A tryptophan on one of the target's helices sits in the middle of this binding site, with the protein's N-terminal stretch and a loop near its C-terminus close by. The target is a sulfurtransferase from Actinomycetes, possibly a single domain of it, and the binder is a 118-residue nanobody. All structures and outcomes here came from computer predictions, not from experiments.

Target sequence: MSRRVLTTAAELRDLLGSDRPPAVLDVRWALGDPHGRDHYADGHIPGAVYVDLDTELAAPPSPRDGRHPLPDPDTFRSAVRRWGVREGQAVVVHDDLGNTAAARAWWLLRYAGLTDVTLLDGALGAWRAAGLPLETGIPAAPAPGDVVLRAGALPVTDADGAAELAADGL

Starting nanobody: QVQLVETGGGLVQAGGSLRLSCATSGFTSNVVVSGWYRQAPGKERELVASIFVDGSIMYADSVKGRFTISRDNAKNTISLEMNSLKPDDTAVYYCNIERVTEYLEVNWGQGTQVTVSS

Predicted structure:
Amino acid sequence: MSRRVLTTAAELRDLLGSDRPPAVLDVRWALGDPHGRDHYADGHIPGAVYVDLDTELAAPPSPRDGRHPLPDPDTFRSAVRRWGVREGQAVVVHDDLGNTAAARAWWLLRYAGLTDVTLLDGALGAWRAAGLPLETGIPAAPAPGDVVLRAGALPVTDADGAAELAADGL
Amino acid sequence: QVQLVETGGGLVQAGGSLRLSCATSGFTSNVVVSGWYRQAPGKERELVASIFVDGSIMYADSVKGRFTISRDNAKNTISLEMNSLKPDDTAVYYCNIERVTEYLEVNWGQGTQVTVSS
């Protein structure tokens, strides 16, 4: 199923109304801005879950390890399940920073073995520009998910897209 | 056509240093992540270090504090400075880039051998 790495705002709108909606992860981080959670509370895609980059997408900083070290695999698995991601569920990730922060979540999820993970094309700005609805506030945490993660997955060319394009021509 | 060529591998004694360089050529827009990976004999290829489009960096635990990844966009190079080398660092080192368009495109170099003698 993972043939593309971008999902448009219109596609996400349709997916959210479907029988199998994706998990939507909102990485509202920006350098020098400690108020990401407040920005999420001021408006987010309906059903989106706030992801804290500094604590859920990184190990603690140290002089040895830098500001955003690779998170411990077990800690990251616990965070992904806490976000409510289920086995086989599509995941869409975005931020409000042109996906420069969201790319970290996207990469970590693929490194952990998930393949149906996309970035929102144009990030939150594209959602707003399409006039699509936002929720406010901090919703209750979702039910924990059951996704299975396998650390250390290599990045691969999305050859499924190339092979499926050839098959589709049949 | 994107090509990646690694240089700088070789034989070094434990405690020594090497600097690997990865020259990228061809069309390289939409790069989200650049990285160094390694593969020791009989093992799977593993992450060493990554540098993201926003400049943030991640290191594998086994190399933290000893290796430094850097990117020079003007020269289209990705470098890996390796210090305090150990025999366990012996591997073929590969650079890669990950590009996001409609699909994920991953390009790998052919690798450069690093051998650390005890």

Residues are numbered sequentially along each chain, not by an antibody scheme. In the starting model, CDR1 and CDR2 met the helical patch around that tryptophan, Trp107. CDR3 stretched from the target's Val5 to its Asp158, while the nanobody's framework residues Tyr37 and Arg45 rested on the target's Leu154. A script chose the substitutions, and each mutant was built on and compared with the incumbent, the best design up to that point.

## Mutant 1: F52A+Y103I

Phe52 in CDR2 lay against the target's Ala103, Arg104 and Trp107, and Tyr103 in CDR3 against its Arg4 and Gly161. With F52A+Y103I applied, predicted binding went down sharply, and no reliable pose emerged. Removing two aromatic rings probably cost too much packing, though their separate effects could not be told apart.

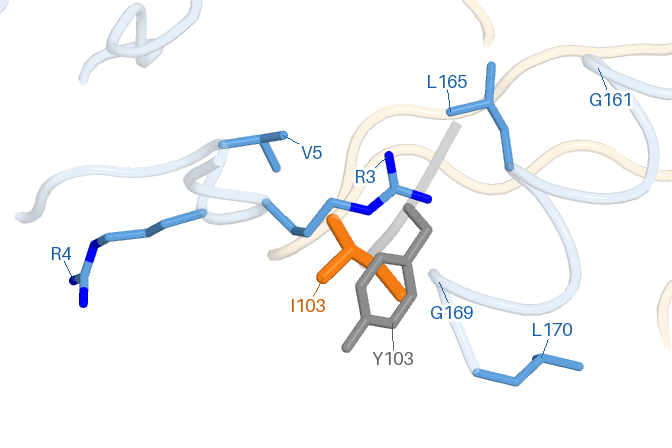
Y103I near the target's Arg3, Arg4 and Gly161, with the old side chain in gray, the new one in orange and target residues in blue. Each close-up shows one of several predicted models, with close polar atoms joined by dashes; a bond that most other predictions lack is treated as absent in the text.

## Mutant 2: D54E

Asp54 in CDR2 only grazed the target's Thr100. Compared with the incumbent, D54E produced tighter predicted binding and was carried forward. Glu54 packed against the target's Thr100 and Trp29. The charge was unchanged, so the extra methylene probably helped by giving the side chain more reach.

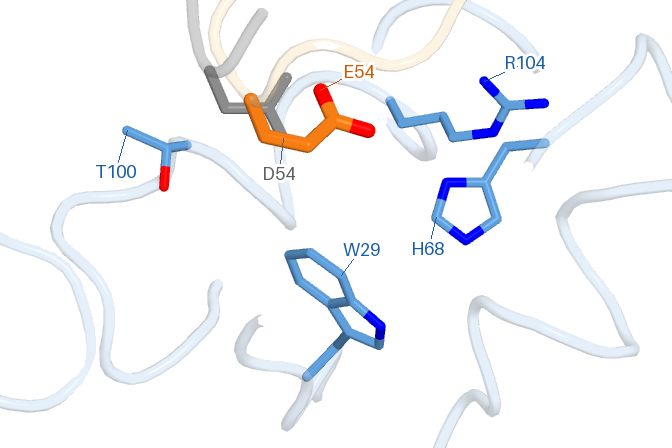
D54E beside the target's Trp29 and Thr100.

## Mutant 3: E98K+E105V

In CDR3, Glu98 hydrogen-bonded to the target's Trp107 and leaned on its Pro155, while Glu105 brushed its Thr157. The E98K+E105V variant was predicted to bind much worse, and its position on the target was uncertain. Lysine cannot accept a hydrogen bond from the tryptophan's ring NH, a plausible cause, although E105V may have contributed.

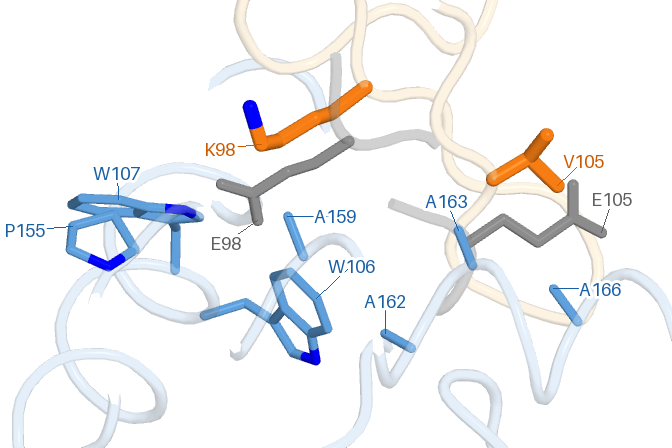
E98K+E105V with the target's Trp106, Trp107 and Pro155.

## Mutant 4: V53A+V106F

Val53 in CDR2 touched the target's Thr100. Val106 in CDR3 sat along the target's Pro155, Val156 and Thr157, with a backbone hydrogen bond to the last. When V53A+V106F was applied, computed binding fell steeply.

Ala53 still touched Thr100, but Phe106 kept only its packing on Thr157. The nanobody shifted, gaining a backbone hydrogen bond from Glu54 to Thr100 while Tyr37 and Arg45 left the target's loop. The phenyl ring may have been too bulky, but it was not tested alone.

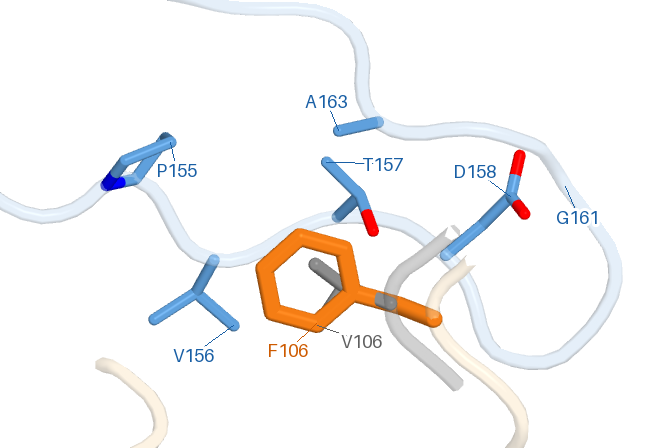
V106F against the target's Pro155, Val156 and Thr157.

## Mutant 5: Y103G

The incumbent's Tyr103 spanned the target's Arg3, Arg4, Asp158 and Gly161. Y103G gave looser predicted binding. Gly103 scarcely reached the target's Val5, and the neighboring binder residue Glu102 lost both its salt bridge to Arg4 and its backbone hydrogen bond to Val5. The tyrosine seemed to hold this part of CDR3 against the target's N-terminus.

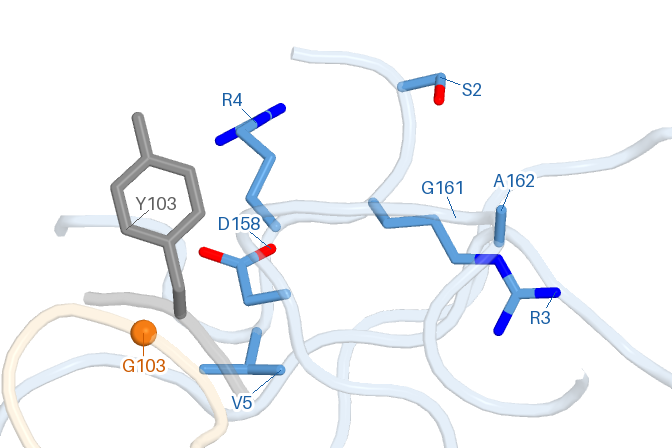
Y103G near the target's Arg3, Arg4, Val5 and Asp158.

## Mutant 6: S50P+Y59R

Both CDR2 residues made only glancing contact, Ser50 with the target's Trp107 and Tyr59 with its Leu70. The S50P+Y59R variant bound better in the model and became the incumbent.

Pro50 packed on Trp107, which the binder's Met58 no longer did, and Arg59 lay against the target's Asp65 and hydrogen-bonded to its backbone. Proline rings sit well on aromatic faces, and arginine is a long-reaching hydrogen-bond donor, so either could explain the gain.

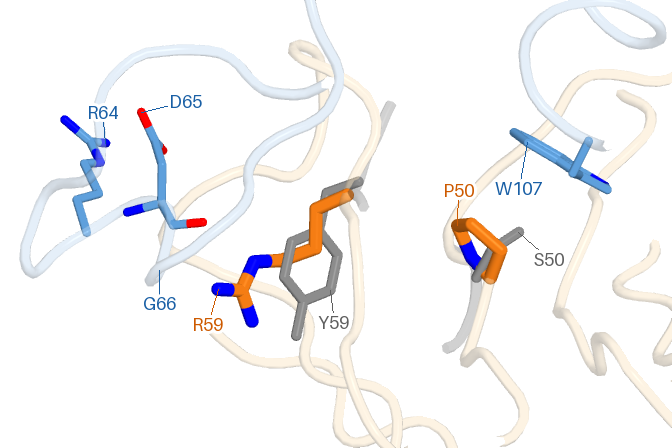
S50P+Y59R with the target's Trp107, Arg64 and Asp65.

## Mutant 7: V33I+N96F

Val33 in CDR1 rested on the target's Trp107, and Asn96 in CDR3 just reached its Pro155. Applying V33I+N96F sent predicted binding far down.

Ile33 stayed on Trp107, but Phe96 found no stable partner. The pose moved, breaking the binder's Pro50 away from Trp107, Tyr37 from Pro155 and Arg45 from Leu154, while Glu98 formed a salt bridge with the target's Arg110. Together, the larger side chains may have crowded the interface.

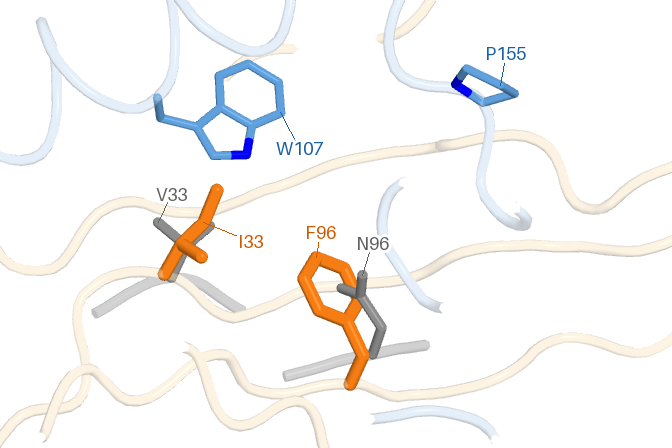
V33I+N96F beside the target's Trp107 and Pro155.

## Mutant 8: V100K+Y103E

In CDR3, Val100 nestled among the target's Val5, Leu6 and Trp106, and Tyr103 lay along its Ser2, Arg3 and Arg4. Against the incumbent, V100K+Y103E produced far looser computed binding, with no dependable pose. Glutamate might look like a match for those arginines, but it replaced the ring, and the lysine brought a charge to a hydrophobic patch. Either could have been responsible.

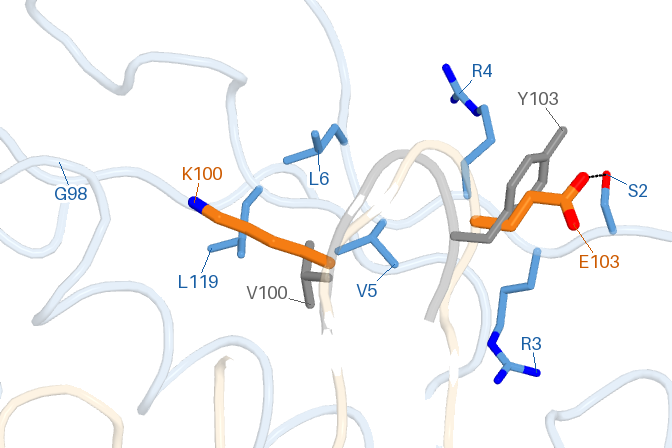
V100K+Y103E near the target's Arg3, Arg4, Val5 and Leu6.

## Mutant 9: Y103K

Here the binder's Tyr103, still lying on the target's Ser2, Arg3 and Arg4, was replaced alone. The Y103K variant was predicted to bind much worse.

Lys103 hardly touched the target's Val5, and the nanobody slid. Glu98 traded its hydrogen bond to Trp107 for a salt bridge with Arg110, Glu102 lost its backbone bond to Val5, and Arg45 left Leu154. As with glycine, the ring's packing was gone, and repulsion from the target's arginines may have added to the cost.

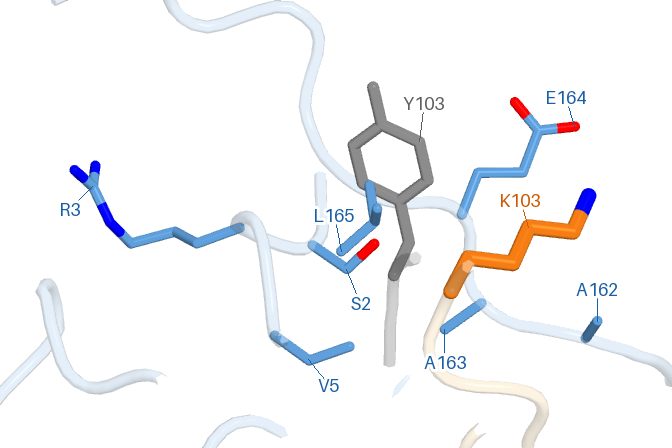
Y103K near the target's Ser2, Arg3 and Val5.

## Mutant 10: S56T+L104Q

Ser56 in CDR2 hydrogen-bonded to the target's Arg104. The binder's Leu104, in CDR3, packed on the target's Val5 and Trp106 and paired backbones with its Asp158. With S56T+L104Q, predicted binding stayed about flat, and the incumbent remained.

Gln104 kept the packing and hydrogen-bonded to the target's Arg110, but lacked the Asp158 bond. Thr56 made no lasting contact, and the binder's Met58 came off Leu108. Gains and losses may have canceled.

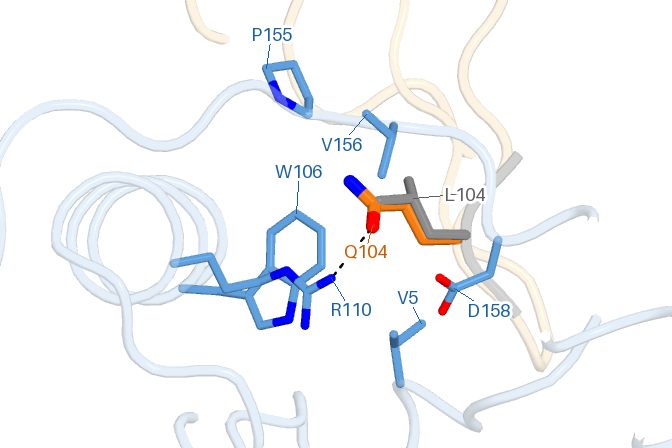
L104Q among the target's Val5, Trp106, Arg110 and Asp158.

## Mutant 11: I57K+M58L

In CDR2, Ile57 skimmed the target's His68 and Arg104, while Met58 packed on its Leu70, Arg104 and Leu108. I57K+M58L produced looser modelled binding than the incumbent. Lys57 remained peripheral, and Leu58 touched Pro69 in place of Leu108. Branched leucine may not reach as far as flexible methionine, though the lysine could share the blame.

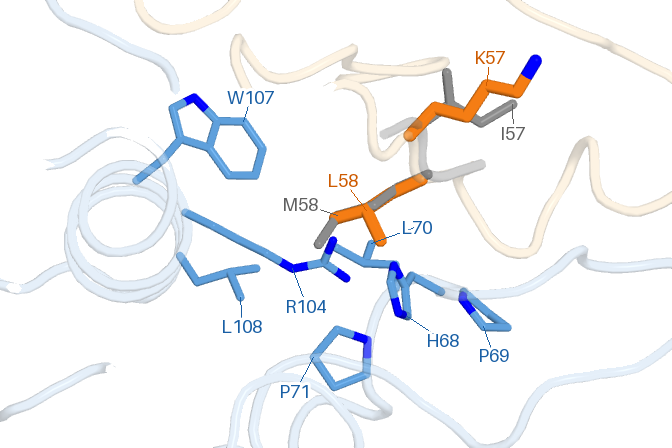
I57K+M58L with the target's His68, Pro69, Leu70, Arg104 and Leu108.

## Mutant 12: N96R

The binder's Asn96 had only a faint contact with the target's Pro155. The N96R variant was expected to bind worse. Arg96 placed its positive charge near the target's Arg110, and Tyr37 and Arg45 lost the target's loop. New contacts from the binder's Glu98 to Arg110 and Trp108 to Val156 did not compensate. Given the earlier phenylalanine, bulk may have mattered as well as repulsion.

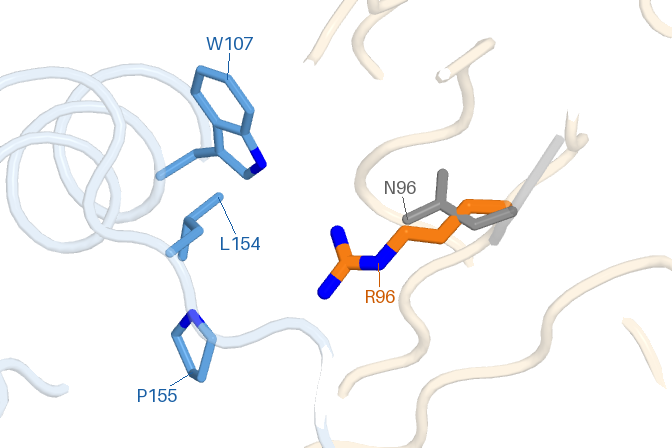
N96R near the target's Trp107, Leu154 and Pro155.

## Mutant 13: E98V

The binder's Glu98 still hydrogen-bonded to the target's Trp107 and rested on its Pro155. When E98V was applied, predicted binding went down.

Val98 made only a light contact with the target's Val156, and the pose shifted. The binder's Pro50 and Phe52 gained Leu70, but Arg45, Val53 and Met58 lost Leu154, Thr100 and Leu108, respectively. Like lysine, valine cannot accept the tryptophan's hydrogen bond, which suggests that this bond helped position the nanobody.

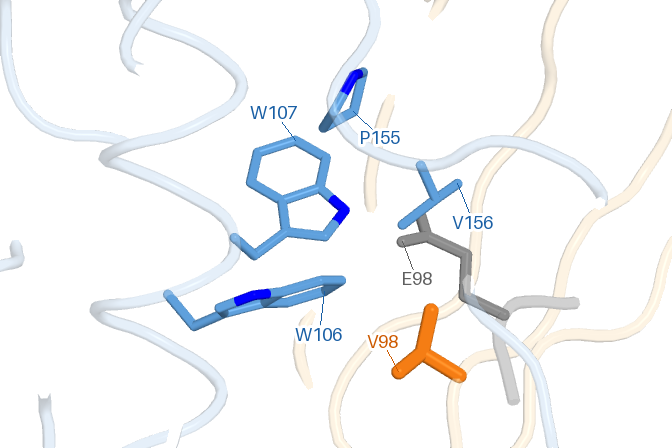
E98V beside the target's Trp107, Pro155 and Val156.

## Mutant 14: P50Y+Y103H

The binder's Pro50 sat on the target's Trp107, and its Tyr103 on Ser2, Arg3 and Arg4. Compared with the incumbent, P50Y+Y103H gave far looser predicted binding.

Tyr50 still met Trp107, and His103 kept Ser2 and Arg4 but not Arg3. Tyr37 and Arg45 again left the target's loop, despite gains elsewhere that included the salt bridge from Glu98 to Arg110. Extra bulk at 50, the smaller ring at 103, or both may have been the cause.

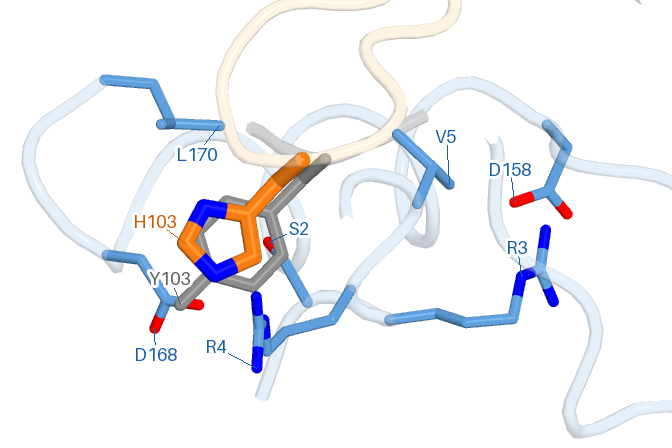
Y103H along the target's Ser2, Arg3 and Arg4.

## Mutant 15: V32L+L104N

Val32 in CDR1 touched the target's Ala103, and the binder's Leu104 packed on Val5 and Trp106 with a backbone bond to Asp158. The V32L+L104N variant was predicted to bind better and became the incumbent. Both new residues kept the same partners, while the binder's Val100 actually lost Val5 and Leu6, so the contacts did not explain the gain.

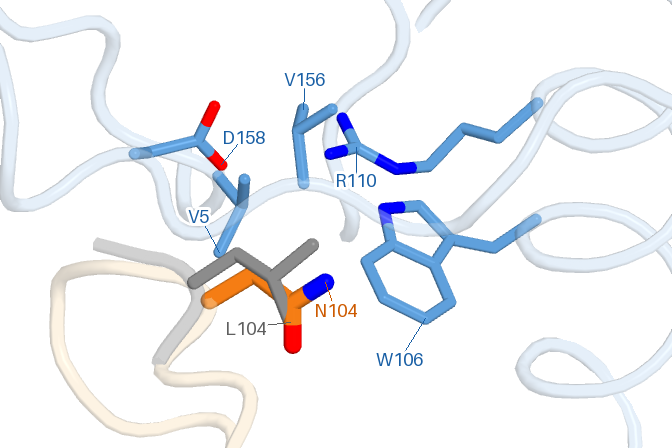
L104N among the target's Val5, Trp106 and Asp158.

## The overall best design

That last mutant was the best overall, carrying V32L+S50P+D54E+Y59R+L104N. It had a confidently modelled interface and was predicted to bind far better than the starting nanobody.

Final nanobody: QVQLVETGGGLVQAGGSLRLSCATSGFTSNVLVSGWYRQAPGKERELVAPIFVEGSIMRADSVKGRFTISRDNAKNTISLEMNSLKPDDTAVYYCNIERVTEYNEVNWGQGTQVTVSS

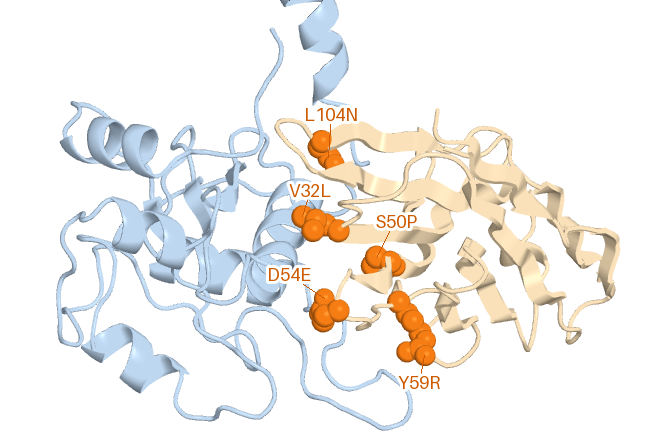
The final complex, with the target in pale blue, the binder in pale orange and side chains that differ from the start as orange spheres.

## What this target wants

Around the target's Trp107, the predictions favored a hydrogen-bond acceptor at binder position 98, with Val33, Pro50 and Phe52 packing on the ring. At the target's N-terminus they favored tyrosine at 103, beside a Glu102 that bonded to Arg4 and Val5. Binder position 104 tolerated a polar amide, while the hydrophobic Val100 stayed on Trp106.

On the CDR2 side, the best design had methionine at 58 and arginine at 59, reaching the backbone of the target's Arg64 and Asp65. Glutamate was favored over aspartate at 54, although its contacts did not persist in the final model.

The predictions also favored keeping the binder's Tyr37, Arg45 and Val106 against the target's loop from Leu154 to Thr157. Every mutant that pulled Arg45 off Leu154 fared worse, even when it gained a salt bridge to Arg110. They argued against removing the ring at 103, losing the acceptor at 98 or placing a large, positive side chain at 96. Added bulk at 50 or 106 and lysine at 100 also looked risky, though these were seen only in double mutants.